The target was NADPH-dependent 7-cyano-7-deazaguanine reductase from Prochlorococcus marinus.

Target sequence: MSTAKLDDSTQRPLYGERIIKESKIICFENPNKKRIYEISIDLPEFTCKCPFSGYPDFAKLNIIYQPNLRVYELKSLKLYINNFRDIKISHEEVVNRIMDDLLSAGSPHWIHLNASFNPRGNVSMQLDIFSGQKKN

Starting minibinder: GNDENTIRRLRVKLANKEMFDKYKRAIEDHIEEYLRDKEKYGITAVELRKDDKGEYWLIIYKYGRGSLEDFYDDLSQLL

Here is the predicted structure of the unmutated complex.
Amino acid sequence: MSTAKLDDSTQRPLYGERIIKESKIICFENPNKKRIYEISIDLPEFTCKCPFSGYPDFAKLNIIYQPNLRVYELKSLKLYINNFRDIKISHEEVVNRIMDDLLSAGSPHWIHLNASFNPRGNVSMQLDIFSGQKKN
Amino acid sequence: GNDENTIRRLRVKLANKEMFDKYKRAIEDHIEEYLRDKEKYGITAVELRKDDKGEYWLIIYKYGRGSLEDFYDDLSQLL
């Protein structure tokens, strides 16, 4: 019975939806564990939804980190980020959640997450989170 | 980790000097209250700065609990 329909009362997401919503940040082994270096990742089209209006909120994300044992796999990171597209969440909460997930997955020596939110009126905002101890 | 090794910073580029001076006055009038009430906001420092390009900035730091955006919003209501 390998192809049974999913018609039970505890509905599961469709295959595509499950992959998107369950996307996790994958890492591979740092090939240069004895070196101290920085990796910069730009994610210029971050989107989530305003928790009050439900309208899209747009931001540019930048991640700079010093890898320890692991390096983030970029395709998985992009899929993970796209997961927020339909989520109602505040800017501060979503950036903190992303940082928590980055720390959990990659355990870098040091990491900086910057989020630049699109201006509203004449005001623009950036949120920065720094974690860890920078190595020299 | 927890709050020990994590710094959170909100940088707000203000529209002009008039708004900068209003925020400066509001901070000067209320900063002791804000820093004393660590449970409500968790603010550790506030900076008002003009950069080399002449832009005006409000910069808010925290290590503790609370919301930087809620603090900024509450501060804005005092203007």

Every structure and binding outcome described here was computed, not measured in an experiment.

Round 1 made Thr6Phe + Ala15Asn in the starting binder, the initial reference. Thr6, on the first strand, hydrogen-bonded to target Ser131, while loop residue Ala15 grazed target Asn122. The pair was predicted to weaken binding greatly and was dropped. No reliable pose emerged, leaving the cause unclear.

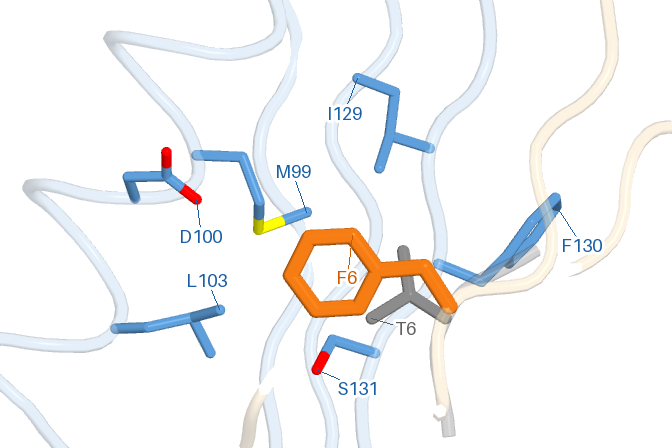
Thr6Phe near target Ile129, Phe130 and Ser131, with the old side chain gray, the new one orange and target residues blue. Throughout, dashed lines are the polar contacts of just the one model drawn; the text goes by what most predictions agree on, which may be fewer bonds.

Round 2 tried Leu68Val in the third helix, where the Leu68 backbone hydrogen-bonded to target Glu92. Predicted binding was essentially unchanged, and the reference stayed. Valine kept the bond, as suits a main-chain contact.

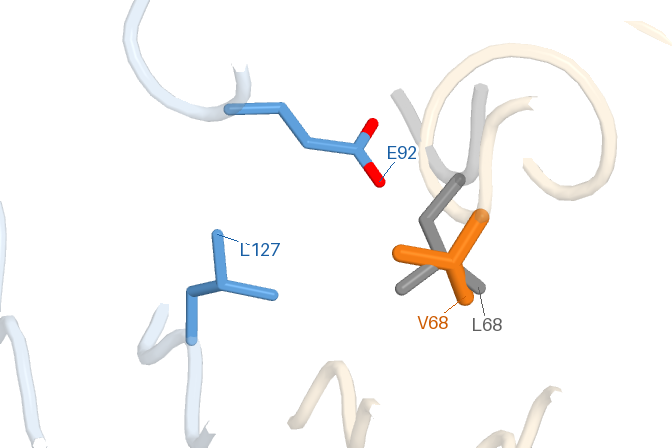
Leu68Val beside target Glu92 and Leu127.

Round 3 introduced Val12Ile at a strand position resting against target Met125. It underperformed in silico and was discarded. Isoleucine only brushed target Val123, Ser124 and Met125, suggesting that its extra carbon fitted poorly.

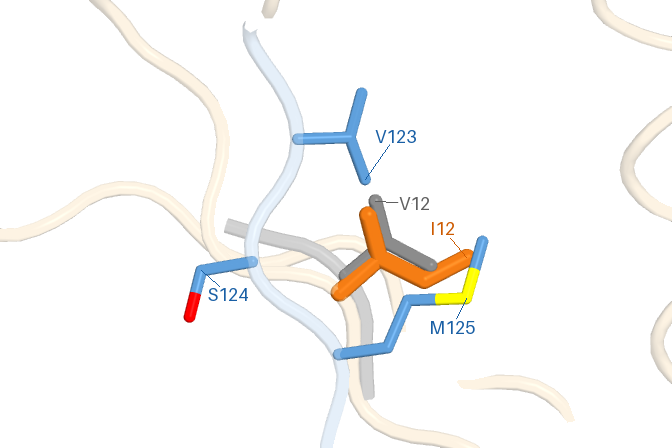
Val12Ile beside target Val123, Ser124 and Met125.

Round 4 combined Val12Gln + Leu68Tyr, altering residues that touched target Met125 and Glu92, respectively. This was predicted to impair binding severely and was not kept. The binder could not be placed reliably. Polar glutamine may suit the methionine poorly, but tyrosine's bulk could also have mattered.

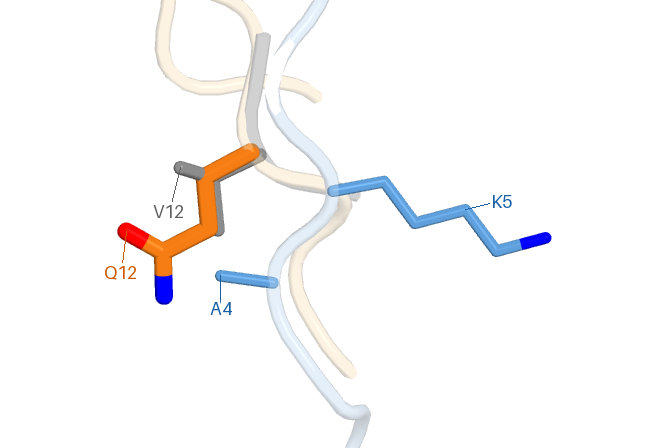
Val12Gln near target Ala4 and Lys5, with the old binder overlaid on the new pose.

Round 5 tested Arg25Lys + Leu68Gln. Arg25, in the first helix, had no lasting target contact, and Leu68 had its backbone bond to target Glu92. The variant roughly matched the reference in silico and was not adopted. Glutamine preserved that bond, again implying some side-chain freedom here.

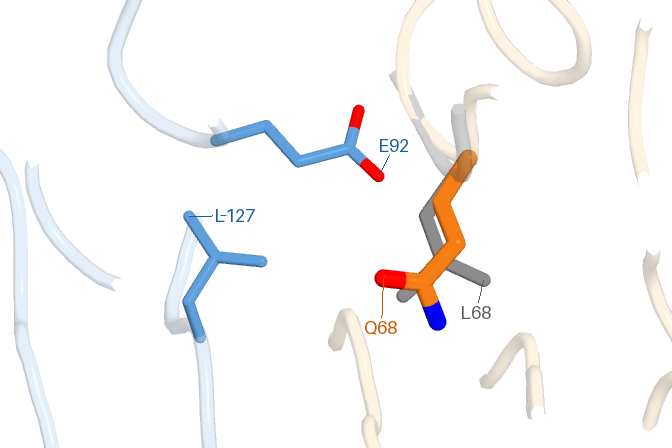
Leu68Gln beside target Glu92 and Leu127.

Round 6 made Arg8Gln + Arg11Lys + Leu68Phe. On the strand, Arg8 contacted target Asn96 and Ile129, and Arg11 engaged target Gln126 and formed a salt bridge with Asp128. Leu68 bonded to target Glu92. The set was predicted to weaken binding and was rejected. Gln8 kept its partners and Phe68 added packing against target Glu92 and Leu127, but Lys11 retained only its backbone bond, and binder Thr6 lost its hydrogen bond. Losing the broad guanidinium group of Arg11, which served two target side chains, was a plausible cause.

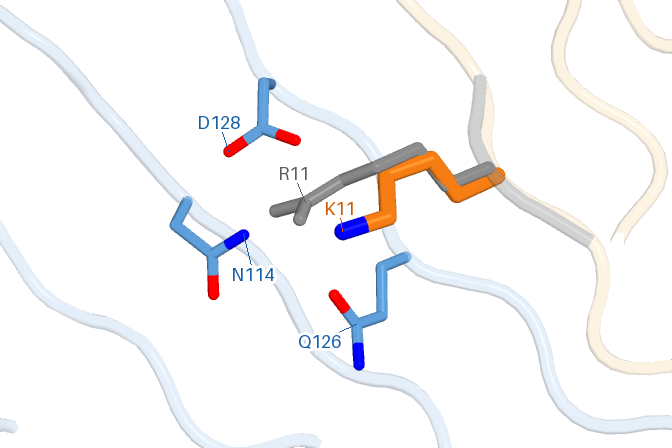
Arg11Lys near target Asn114, Gln126 and Asp128.

Round 7 applied Thr6Leu + Leu10Val + Lys13Leu along the strand. Thr6 bonded to target Ser131, Leu10 lay against target Met125 and Leu127, and Lys13 paired backbones with target Ser124. The variant underperformed badly in silico and was dropped. Without a dependable pose, no substitution could be singled out.

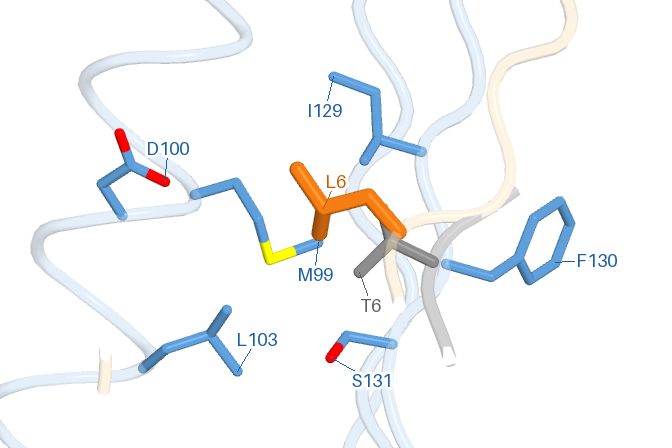
Thr6Leu near target Ile129, Phe130 and Ser131.

Round 8 tried Thr6Asp + Glu69Asn + Tyr72Glu. Thr6 bonded to target Ser131, while third-helix residues Glu69 and Tyr72 touched target Glu92 and Met125, respectively. These changes were predicted to impair binding sharply, so the reference stood. No trustworthy pose resulted, though replacing an aromatic ring with a charge beside methionine was plausibly costly.

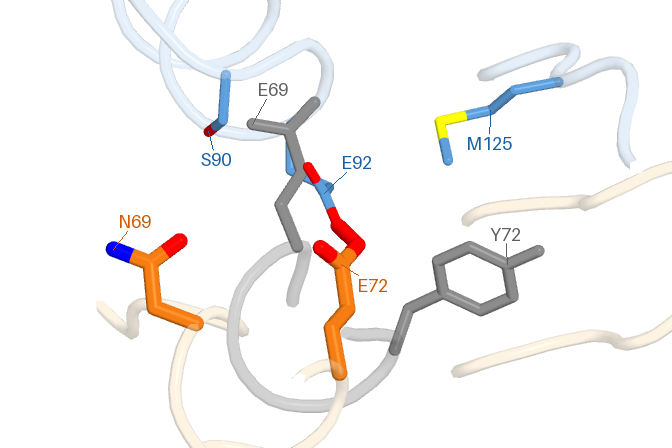
Glu69Asn + Tyr72Glu near target Ser90, Glu92 and Met125, with the old binder overlaid on the new pose.

Round 9 made Glu69Met alone. Glu69 bonded through its backbone to target Glu92 and lay against it, bringing two negative charges together. The substitution was predicted to strengthen binding and entered the reference. Methionine kept the bond and packing and also reached target Met125, so it probably both relieved repulsion and added nonpolar contact.

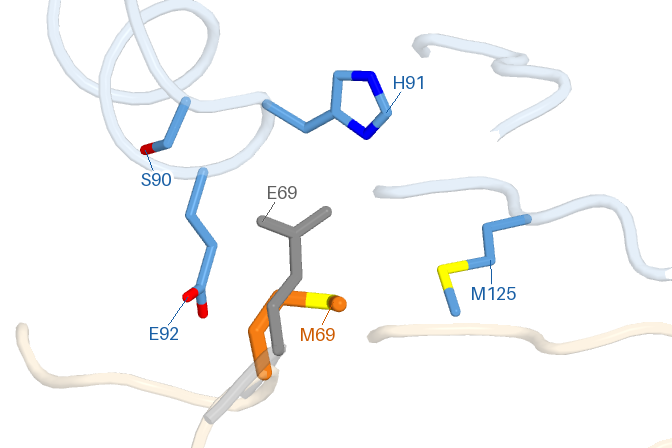
Glu69Met near target Ser90, His91, Glu92 and Met125.

Round 10 tested Ile7Trp + Arg11Tyr + Arg65His. Ile7 paired backbones with target Phe130, Arg11 held target Gln126 and Asp128, and loop residue Arg65 had no stable target partner. The variant underperformed heavily in silico and was discarded. Its pose was uncertain, although tyrosine could not have supplied the Arg11 salt bridge.

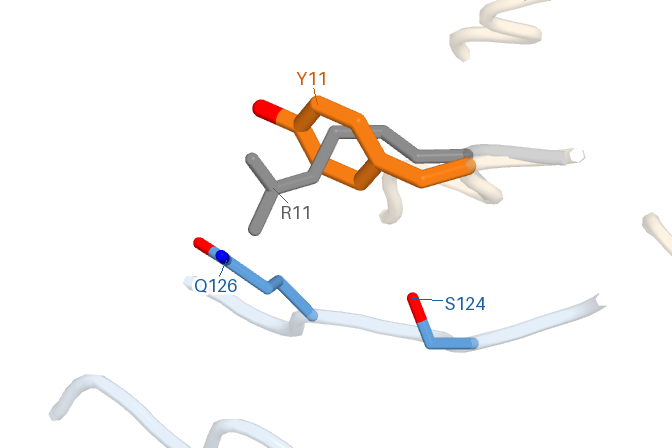
Arg11Tyr near target Ser124 and Gln126, with the old binder overlaid on the new pose.

Round 11 introduced Ile7Leu + Arg65Lys + Ser67Gly. Ile7 paired with target Phe130, Arg65 lacked a target partner, and loop residue Ser67 hydrogen-bonded to target Glu92. The set was predicted to improve binding greatly and became the reference. Leu7 kept the pairing, Lys65 lay against target Asn96 and formed a salt bridge with Asp100, and Gly67 bonded to target Glu92 through its backbone. Glycine's flexibility may have helped the loop position the lysine, but no substitution was tested alone.

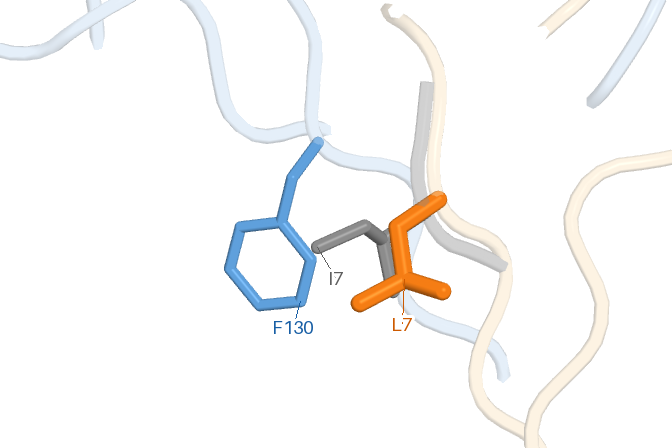
Ile7Leu beside target Phe130.

Round 12 combined Arg8Tyr + Glu32Asp + Met69Glu. Arg8 contacted target Asn96 and Ile129, second-helix Glu32 had no persistent target contact, and Met69 met target Glu92 and Met125. The combination was predicted to weaken binding markedly and was rejected. Tyr8 kept both partners, while Glu69 gained target His91 but lost Met125. Its renewed charge beside target Glu92 may have contributed.

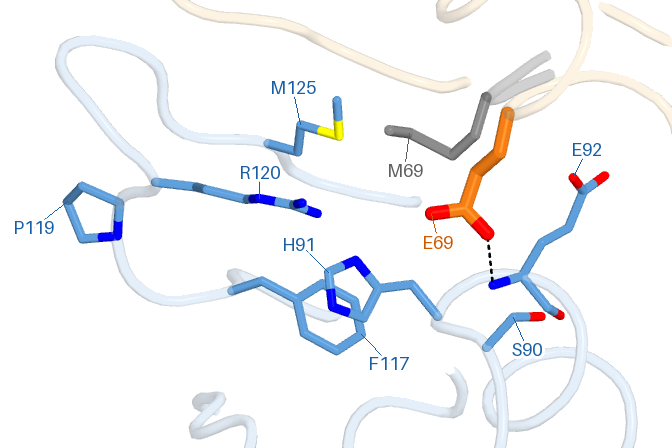
Met69Glu near target His91, Glu92, Arg120 and Met125.

Round 13 tried Gln77Ala, at a third-helix position that did not engage the target. Predicted binding stayed about level, and the reference was retained. Alanine likewise found no partner, which probably explained the tie.

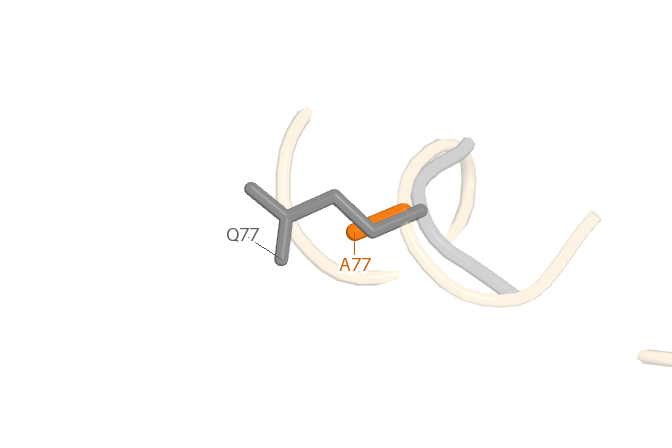
Gln77Ala, with no target residue near enough to draw.

Round 14 made Asp37Leu + Leu79Gln, in the second helix and at the binder's C-terminus, neither in steady contact with the target. The pair outperformed the reference in silico and was carried forward. Neither new residue engaged the target, so the contacts did not explain the gain.

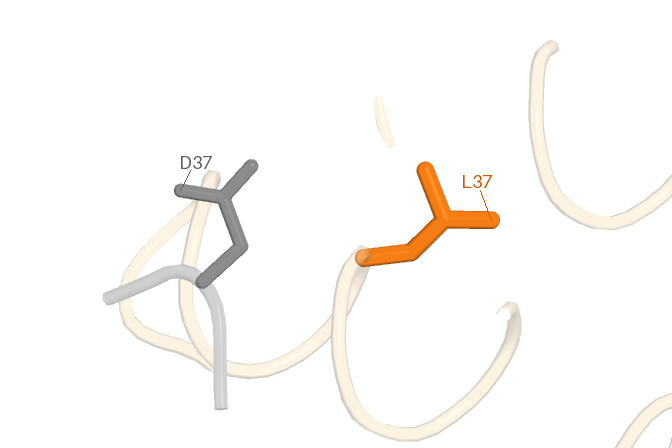
Asp37Leu, with the old binder overlaid on the new pose and no target residue in range.

Round 15 repeated Gln77Ala on the updated reference, where Gln77 still lacked a target partner. It again made little difference in silico and was left out. Ala77 stayed off the interface, and added packing between binder Leu7 and target Phe130 brought no evident benefit.

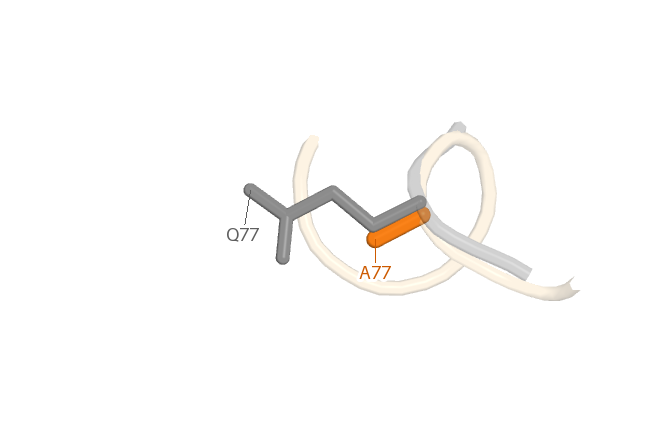
Gln77Ala, without any nearby target residue.

Round 16 tested Leu68Gln + Met69Glu. Both old backbones bonded to target Glu92, and Met69 also rested against target Glu92 and Met125. The pair was predicted to impair binding substantially and was dropped. Those contacts persisted, and Glu69 even gained a salt bridge to target Arg120. Since Gln68 had been tolerated earlier, repulsion between Glu69 and target Glu92 was the likelier cause.

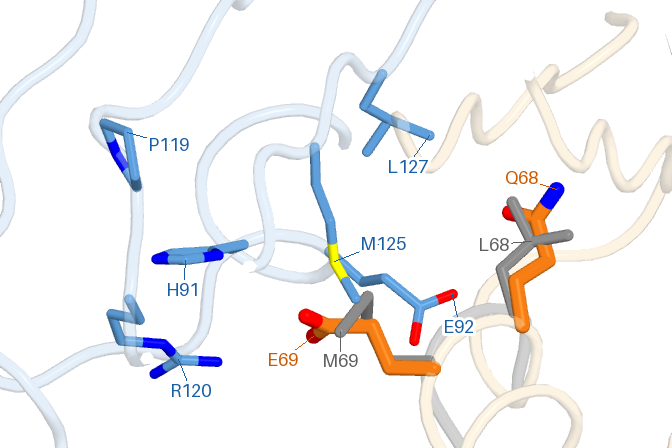
Leu68Gln + Met69Glu near target Glu92, Arg120, Met125 and Leu127.

Round 17 applied Arg8Val + Tyr72Val. Arg8 contacted target Asn96 and Ile129, and Tyr72 leaned on target Met125. The variant underperformed by a wide margin in silico and was discarded. Val8 reached only target Ile129, Val72 lost contact, and binder Thr6 and Arg9 shed interactions too. The valines were probably too short, though their effects could not be separated.

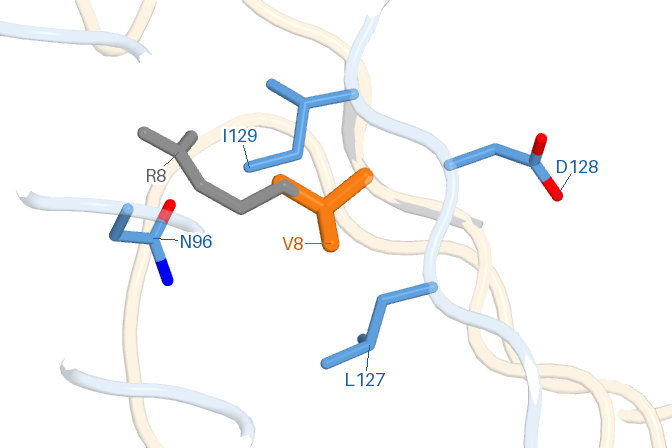
Arg8Val near target Asn96, Leu127, Asp128 and Ile129.

Round 18 made Leu7Ile + Met69Glu + Tyr72Trp. Leu7 paired with target Phe130, Met69 touched target Glu92 and Met125, and Tyr72 shared that methionine. Predicted binding was about the same, so the reference remained. Ile7 kept its pairing, Glu69 added target His91, and Trp72 shifted to target Val123, which binder Met19 now also touched. These gains may have offset the repulsion from target Glu92 and the lost packing of binder Val12.

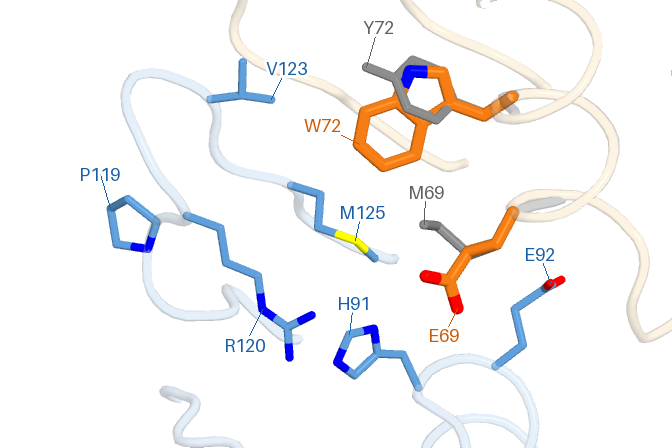
Met69Glu + Tyr72Trp near target His91, Glu92, Val123 and Met125.

The best design overall came from round 14. It carried Ile7Leu + Asp37Leu + Arg65Lys + Ser67Gly + Glu69Met + Leu79Gln and was predicted to bind far better than the start, in a confidently modelled pose.

Final sequence: GNDENTLRRLRVKLANKEMFDKYKRAIEDHIEEYLRLKEKYGITAVELRKDDKGEYWLIIYKYGKGGLMDFYDDLSQLQ

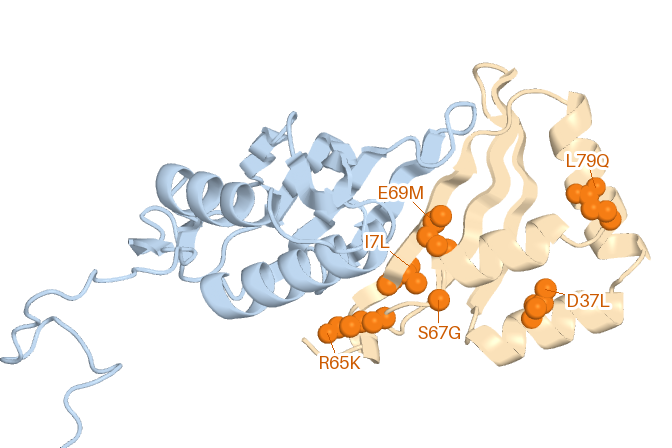
The whole final complex, with the target pale blue, the binder pale orange and side chains that differ from the start as orange spheres.

The predictions favored a binder strand whose residues 7, 9, 11 and 13 paired backbones with target Phe130, Asp128, Gln126 and Ser124. Its preferred side chains were arginines at 9 and 11 for target Asp128, a long hydrogen-bonding residue at 8 for target Asn96, and nonpolar Leu10 and Val12 for target Met125. Binder Thr6 supplied a bond to target Ser131. Every variant replacing Thr6, Arg8, Arg11 or Val12 underperformed in silico, though only Val12 was changed alone.

In the binder's loop and third helix, the predictions favored Lys65 facing target Asp100, together with Gly67, and backbone bonds from residues 67 to 69 to target Glu92. Position 68 tolerated valine or glutamine. Binder Met69 and Tyr72 covered target Met125, while binder Asp73 paired with target Arg120. The features to avoid appeared to be a small or charged residue at 72 and an acid at 69, which matched methionine only alongside Ile7 and Trp72.